# Recognizing an Arm DNA-binding domain with a minibinder

A binder at this site must satisfy several kinds of chemistry at once: strands offering backbone hydrogen bonds, a helix mixing hydrophobic and basic side chains, and a tail where aromatic rings lie among charges. The target is an Arm DNA-binding domain-containing protein from Weeksellaceae, and its partner is an 87-residue minibinder. All structures and binding outcomes here come from computation, not measurement.

Target sequence: MTFQFFLSKNSGLQKNIHLRITDNQQNKIYNFRTDLVISEENWDKEKQRPCNIYLKKYKLLNAKLDRIKRKQQDILTIKKQVTKKFSDVKYHAK

Starting binder: MELNKYLSPSEMMKQVKKIHKELGGDPIFDEDDNGVSEYIVLFVDNGEKKKAYVEAKSLKKLEKVLKKMYKDFKKEGIKIVGVLPAI

The predicted pose of the binder on its target:
């Protein structure tokens, strides 16, 4: 399972930070738009994080990104434990 | 996670939106990316806990699928207790 933060392609000075989750085993991709924004010049593509985290604004933004990633991992773990108690069936809309 | 209530379609969508917020934000559906948003519907059928997978390429389409599923299940006496993203 891979987690990637990246900026939206939209024009404008401030771009939304997107989260892509890739499940390589199932070849499934989930994309989320956060409500967090940053300019492209302050974004480190390689680290997938704000540059200049010494500035309070970007330190706080970086901490919010860390929280999102941690919460994703925790929720996925709990979800798998819960869904194990349910047996698989097929549903087809008629 | 609370799976002890039977859910209406509006409650199902509220739960989905709450989970997406906890996961980091609103889902983005990209029709060109082979990225399929898949959801697990948890339900109780004659006292048995069952799950089924549904695919949706938007929250609107998910709601349509869940409303249809709710109607079908109501005819059979089947109660939906949760809807989760499949990932």
């Amino acid at each position: 399972m891979t987690f990637q933060f990246f900026l939206s392609k939209n024009s404008g000075l401030q771009k939304n930070i997107h989260l892509r989750i890739t499940d390589n085993q199932q070849n499934k991709i989930y994309n989320f738009r956060t409500d967090l924004v940053i300019s492209e010049e302050n974004w480190d593509k390689e680290k997938q994080r704000p540059c200049n985290i010494y500035l309070k604004k970007y330190k706080l933004l970086n901490a919010k990104l860390d929280r999102i990633k941690r919460k994703q991992q925790d929720i996925l773990t709990i979800k798998k434990q819960v869904t194990k108690k349910f047996s698989d069936v097929k549903y087809h809309a008629k | 996670m609370e799976l002890n209530k039977y859910l209406s379609p509006s409650e199902m969508m509220k739960q989905v939106k709450k989970i997406h917020k906890e996961l980091g934000g609103d889902p983005i559906f990209d029709e060109d990316d082979n990225g399929v948003s898949e959801y697990i519907v948890l339900f109780v059928d004659n006292g048995e806990k069952k799950k089924a997978y549904v695919e949706a390429k938007s929250l609107k389409k998910l709601e349509k699928v869940l409303k249809k599923m709710y109607k079908d299940f109501k005819k059979e006496g089947i109660k939906i207790v949760g809807v989760l993203p499949a990932i």

Each round mutates the parent, the best design so far. Residues belong to the binder unless assigned to the target.

## Round 1: L23F+E55G

On a first look, L23F+E55G seems to hurt predicted binding badly. In the parent, Leu23 of the first helix rests against target Gln72 and Ile75, while Glu55 in the third strand makes no lasting contact. The variant has no reliable pose, so contacts cannot explain the loss. Glycine may destabilize the strand, but either mutation could be responsible.

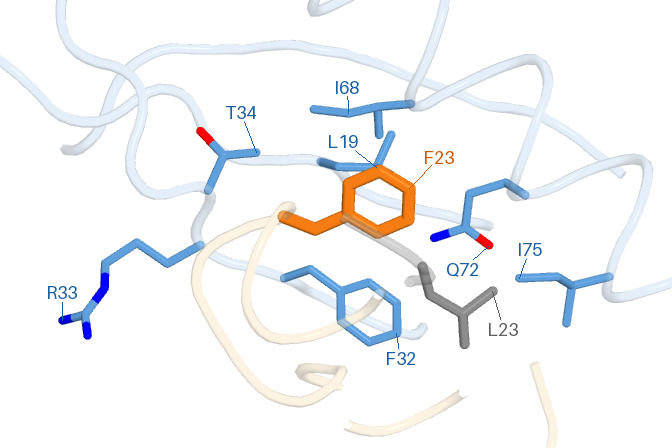
L23F overlaid on the parent's pose near target Phe32, Gln72 and Ile75, with the old side chain gray, the new one orange and target residues blue. Only one of the repeated predictions is pictured each time, with dashes for its possible hydrogen bonds; only those that persist from model to model count as bonds in the text.

## Round 2: K50E+K51L

The binder is modified through K50E+K51L, and its predicted affinity falls steeply. In the parent's third strand, Lys50 lies against target Val89, while Lys51 hydrogen-bonds to the target backbone and forms a salt bridge with target Asp88. Leucine cannot make polar side-chain bonds, a plausible cause, although the variant cannot be placed with confidence.

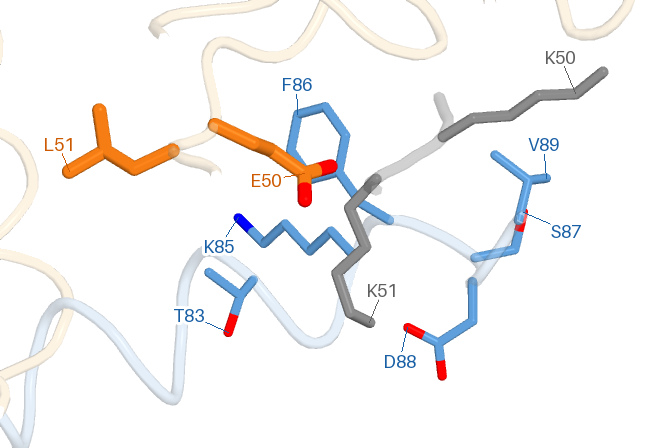
K50E+K51L overlaid on the parent's pose near target Phe86, Asp88 and Val89.

## Round 3: L23Y+I87L

The L23Y+I87L variant's modelled binding parallels the parent's. Tyr23 stays against target Gln72 and Ile75, reaches target Phe32 and hydrogen-bonds to target Lys79, but loses its backbone bond to target Gln72. The terminal Leu87 adds contact with target Met1 and Phe32. These additions bring no net benefit, and the parent stays.

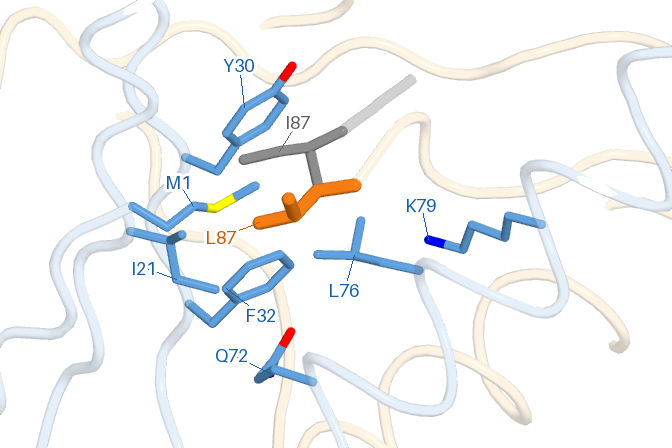
I87L among target Met1, Ile21, Tyr30, Phe32 and Leu76.

## Round 4: G35Y+K68V

According to the structural model, G35Y+K68V leaves binding essentially unaffected. Gly35, in a loop, only grazes target Ile29, whereas tyrosine lies against target Ile29 and Asn31. Position 68 in the second helix remains marginal to the interface. Neither mutation is kept.

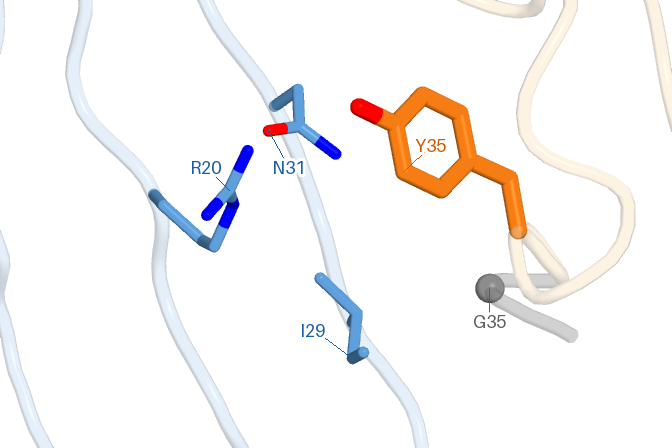
G35Y beside target Arg20, Ile29 and Asn31.

## Round 5: L23N+I28Y

At first pass, L23N+I28Y seems neutral for predicted binding. Asn23 gives up contact with target Ile75, and Tyr28 preserves its loop's backbone pairing with target Asn31. Asp26 also loses its salt bridge to target Arg33, which suggests that this bridge is dispensable here. The parent is retained.

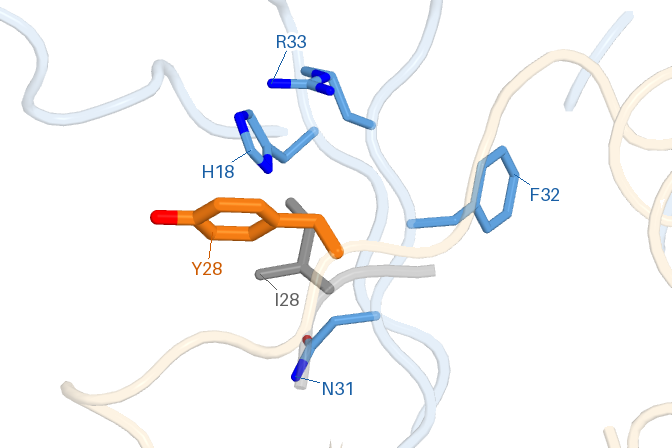
I28Y beside target His18, Asn31, Phe32 and Arg33.

## Round 6: M69L+D72F

With M69L+D72F, the binder's computed affinity falls. Both parent residues engage target Tyr91 from the second helix, Met69 by packing and Asp72 by a hydrogen bond. Phenylalanine cannot replace that bond, which may explain the decline, but no dependable pose is available to check.

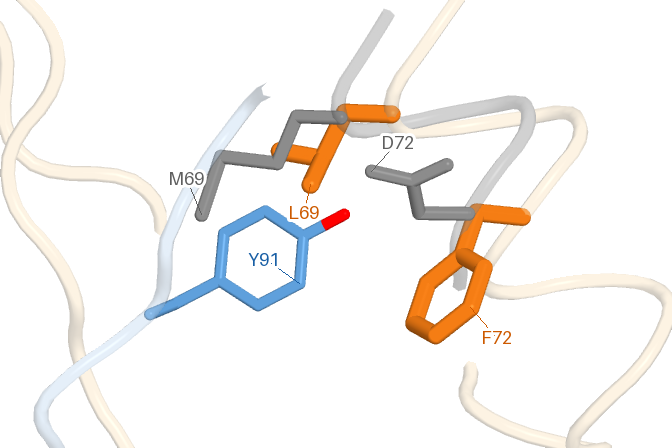
M69L+D72F with target Tyr91.

## Round 7: E22D+L84M

The E22D+L84M variant is predicted to outperform the parent. In the fourth strand, Met84 keeps leucine's contact with target Lys79 and extends to target Ile78. Asp22 settles against target Lys71, which glutamate only brushed.

Elsewhere, Ile19 meets target Ile75, Leu42 meets target Val82, and Gly24 pairs with the backbone of target Asp35, although some other hydrogen bonds disappear. A closer fit along the target helix may underlie the gain. Both mutations are carried forward.

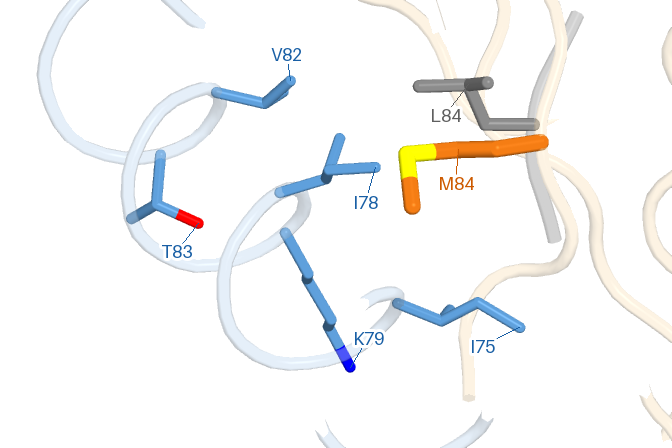
L84M beside target Ile75, Ile78, Lys79 and Val82.

## Round 8: I28F+F43Y

In the structural model, I28F+F43Y decreases binding. Phe28 keeps the same partners on the target's strands, and Tyr43 still touches target Val89, so local contacts offer no explanation. The cost may be indirect, since Ile19, Pro27 and Leu42 lose their respective contacts with target Ile75, Phe32 and Val82.

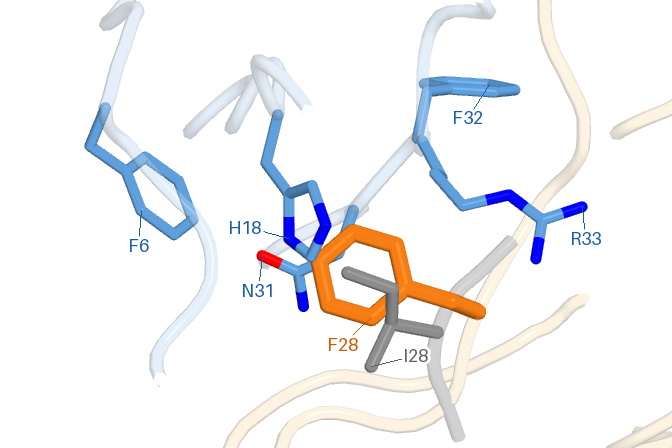
I28F near target His18, Asn31, Phe32 and Arg33.

## Round 9: K51R+A86N

A first look at K51R+A86N suggests that it helps predicted binding. Arg51 retains the salt bridge to target Asp88 and adds packing and a hydrogen bond to the backbone at target Thr83. Its broad guanidinium group is well suited to serving several acceptors. Near the binder's end, Asn86 hydrogen-bonds to target Lys79 and Tyr30, where alanine made little contact. Either mutation may contribute, and both enter the parent.

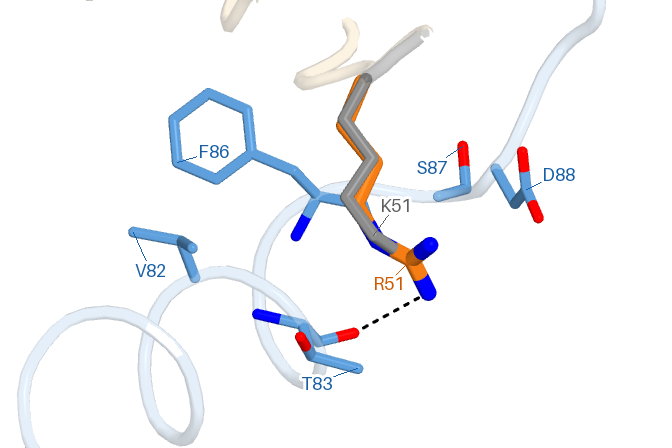
K51R beside target Thr83, Phe86, Ser87 and Asp88.

## Round 10: I19E+N86M

The binder is altered by I19E+N86M, and its expected affinity drops sharply. Glu19 abandons the first helix's hydrophobic contact from this position to target Ile75. Met86 leans on target Tyr30 but loses asparagine's hydrogen bonds. Charge at a nonpolar contact and a nonpolar group at a polar one could both be costly.

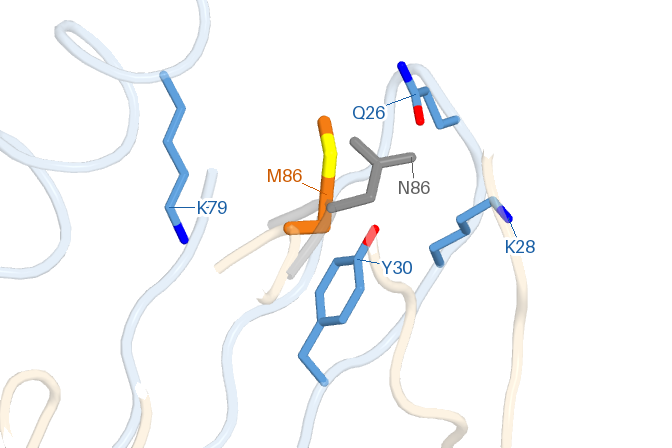
N86M near target Lys28, Tyr30 and Lys79.

## Round 11: D22N+E38Q

The D22N+E38Q variant roughly matches the parent in predicted binding. Asn22 remains against target Lys71, while Gln38 in the second strand replaces a salt bridge to target Lys28 with simple packing. Neither negative charge appears essential, and the parent stands.

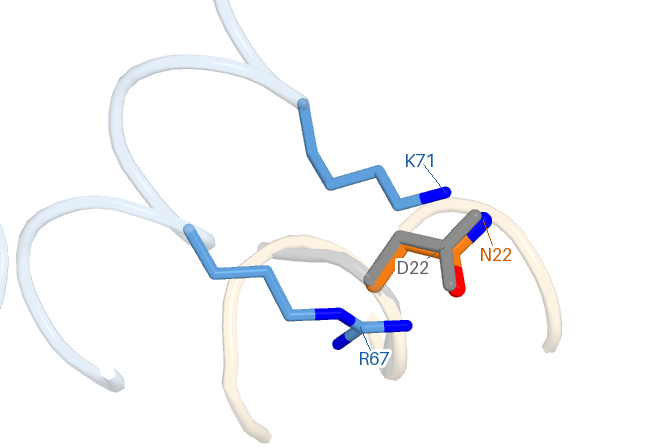
D22N beside target Arg67 and Lys71.

## Round 12: L42D+F73Y

According to the model, L42D+F73Y greatly decreases binding. Leu42 in the second strand covers target Val82 and Phe86, but aspartate reaches only the latter. Tyr73 loses phenylalanine's steady contact with target Tyr91. Stripping water from a carboxylate at a hydrophobic patch is probably expensive, though the lost aromatic contact may also matter.

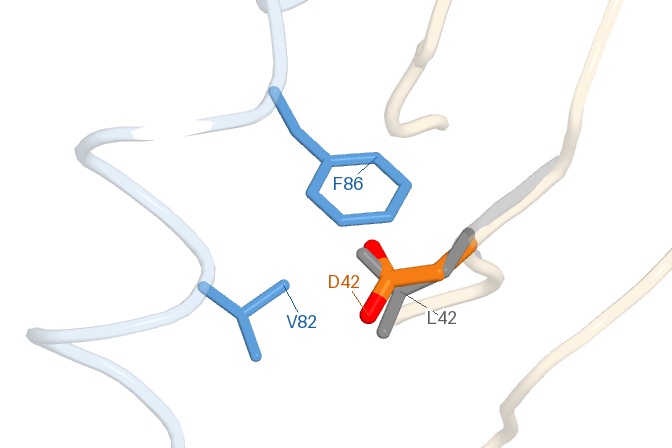
L42D beside target Val82 and Phe86.

## Round 13: K49E+K68R

On first inspection, K49E+K68R seems to help predicted binding greatly. Glu49 preserves the third strand's backbone pairing with target Ser87 and gains a salt bridge to target Lys85. Arg68 now rests on target Ala93, Leu23 reaches target Leu19, and Asp30 hydrogen-bonds to target Asn31.

The new charge pair is an attractive explanation, though its effect is not isolated. The gain comes despite Lys18 approaching the like charge of target Lys71, and the variant becomes the parent.

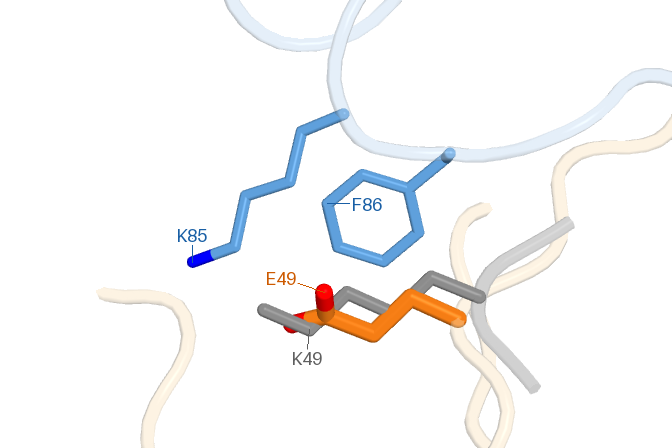
K49E beside target Lys85 and Phe86.

## Round 14: D26Q+R51Q

When the binder takes on D26Q+R51Q, its computed affinity falls far below the parent's. Both positions keep their backbone pairing, but the salt bridges to target Arg33 and Asp88 vanish. Gln51 still hydrogen-bonds to target Asp88, yet lacks arginine's bonds to the backbone of target Thr83 and Phe86. Since round 5 tolerates loss of the Asp26 bridge, position 51 may matter more.

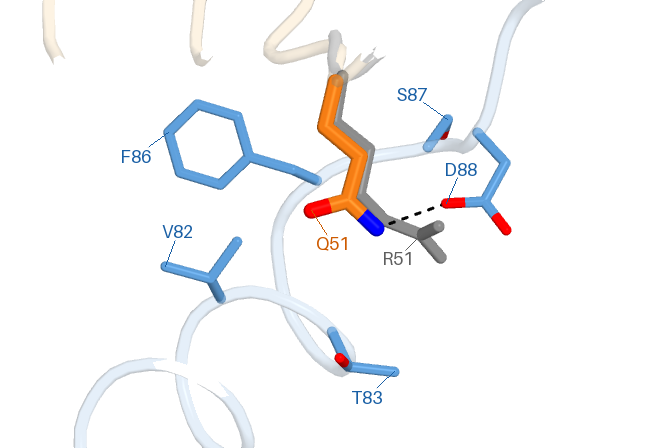
R51Q near target Thr83, Phe86 and Asp88.

## Round 15: I19S+E49F

The I19S+E49F variant underperforms the parent by a wide margin in modelled binding. The small, polar Ser19 no longer reaches target Ile75. Phe49 lies against target Lys85 and Phe86 but cannot form the salt bridge. Either loss could account for the result.

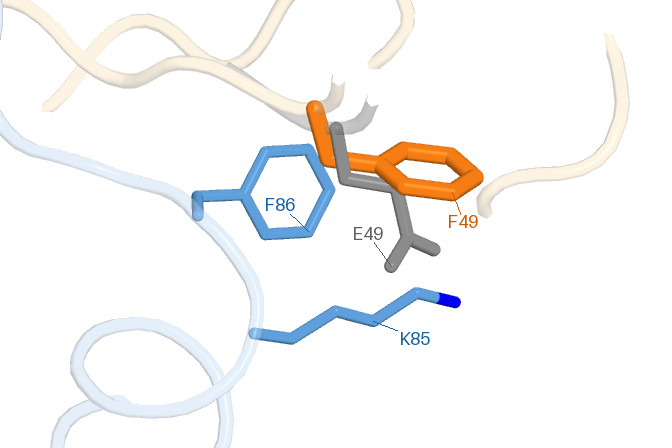
E49F beside target Lys85 and Phe86.

## Round 16: N34G+E49D

The structural model indicates that N34G+E49D strongly decreases binding. Asp49 keeps the negative charge yet loses the bridge to target Lys85, presumably because it is one methylene shorter. Gly34 gives up asparagine's contacts with target Ile29 and Asn31, and neighboring Gly35 loses its backbone pairing, so a loosened loop may share the blame.

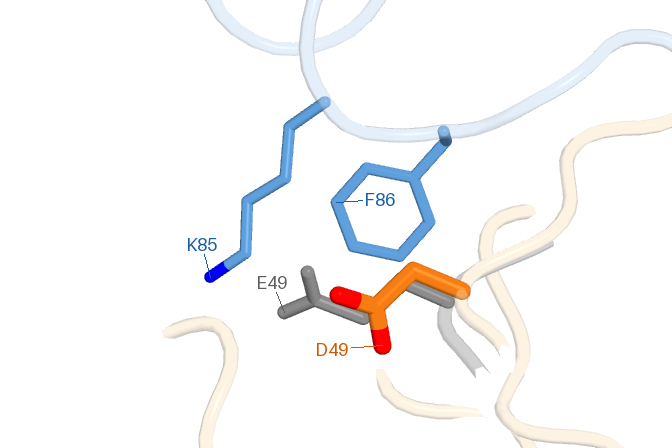
E49D beside target Lys85 and Phe86.

## Round 17: D26E+E76Q

At first pass, D26E+E76Q seems to hurt predicted binding severely. In the first strand, Glu26 retains both the backbone bond and the salt bridge with target Arg33. Gln76 in the second helix loses a bridge to target Lys94, while Asp30 and Asn34 lose their bonds to target Asn31. The cause may be the missing charge, or a loop displaced by the longer Glu26.

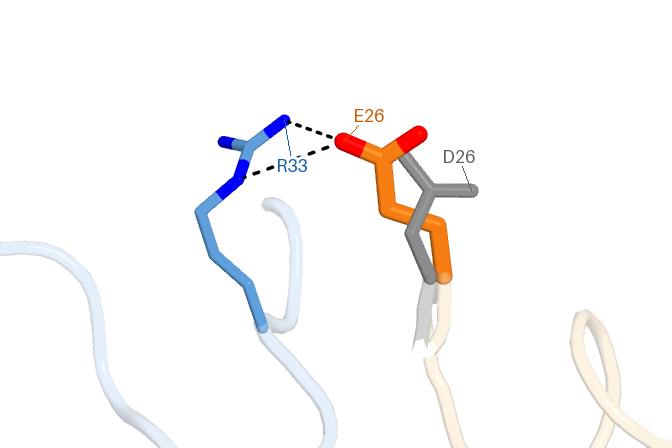
D26E with target Arg33.

## Round 18: L23I+D30G

The binder is changed through L23I+D30G, and its predicted affinity falls heavily. Ile23, branched closer to the backbone, gains target Lys71 but loses target Leu19 and Ile75. Gly30 drops the hydrogen bond to target Asn31, and Gly24 no longer pairs with target Asp35. Since position 23 accepts tyrosine and asparagine in an earlier parent, the loop mutation is a reasonable suspect.

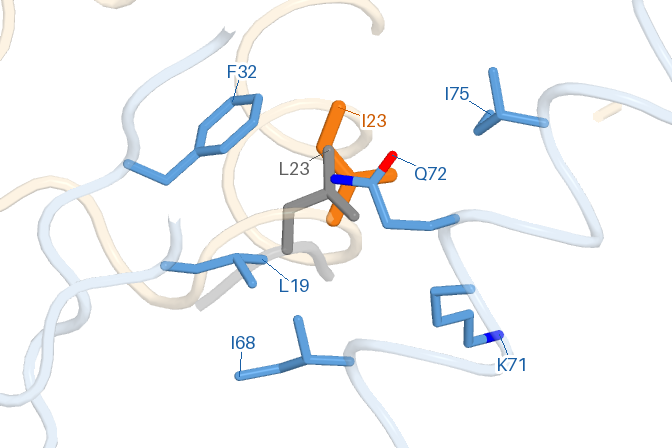
L23I among target Leu19, Phe32, Lys71, Gln72 and Ile75.

## Round 19: P27V+A52K

The P27V+A52K variant's predicted binding falls far short of the parent's. Pro27 in the first strand sits against target Phe32, which valine only skims, and adjacent Ile28 loses its backbone pairing with target Asn31. Lys52 finds no steady partner where alanine brushed target Val89 and Tyr91. Proline may hold its segment in a pairing geometry, though lysine's bulk and charge could also interfere.

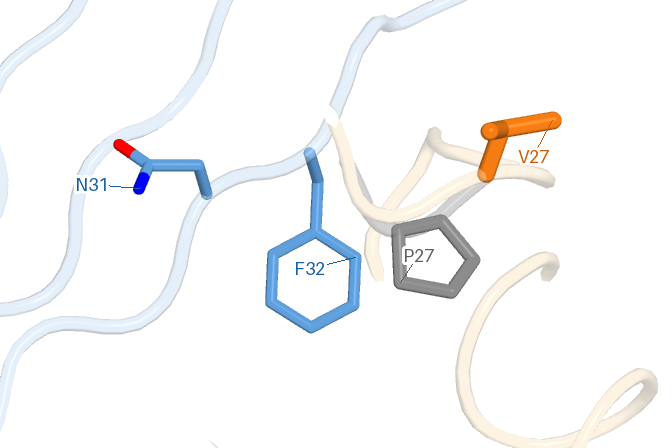
P27V beside target Asn31 and Phe32.

## The resulting design and what the target favors

The best design comes from round 13 and carries E22D+K49E+K51R+K68R+L84M+A86N. It is predicted to bind far better than the starting binder, with a confidently modelled interface.

Final sequence: MELNKYLSPSEMMKQVKKIHKDLGGDPIFDEDDNGVSEYIVLFVDNGEEKRAYVEAKSLKKLEKVLKRMYKDFKKEGIKIVGVMPNI

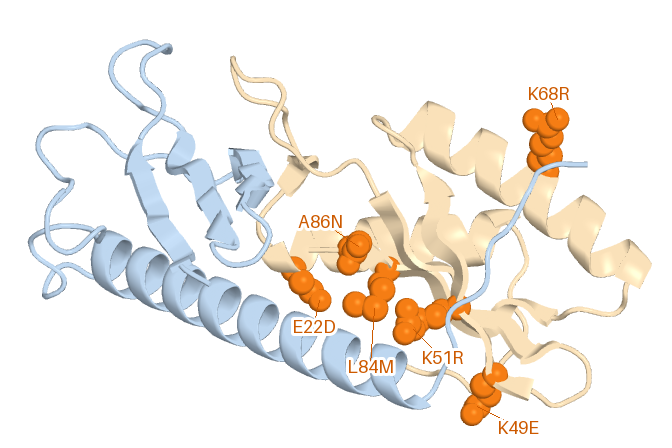
The final complex, with the target pale blue, the binder pale orange and side chains that differ from the start as orange spheres.

Because the mutations come in pairs, preferences at single positions are inferences. Along the target's tail, the predictions favor backbone pairing supported by long, complementary charges: Glu49 for target Lys85 and Arg51 for target Asp88. From the second helix, they favor Glu76 opposite target Lys94, with Met69, Phe73 and the hydrogen-bonding Asp72 around target Tyr91.

Against the target helix, they favor hydrophobic side chains at binder positions 19, 42 and 84, and a polar Asn86 for target Lys79. Along the target strand, they favor preserving Asp26, Pro27, Asp30 and Asn34, in and around the segments that pair with its backbone.

The predictions argue against polar replacements at hydrophobic contacts, glycine in place of hydrogen-bonding loop residues, and shorter or uncharged side chains at positions 49 and 51. Added aromatic bulk brings no predicted gain in these variants, whereas the favored designs match both the chemistry and the reach of a side chain to its partner.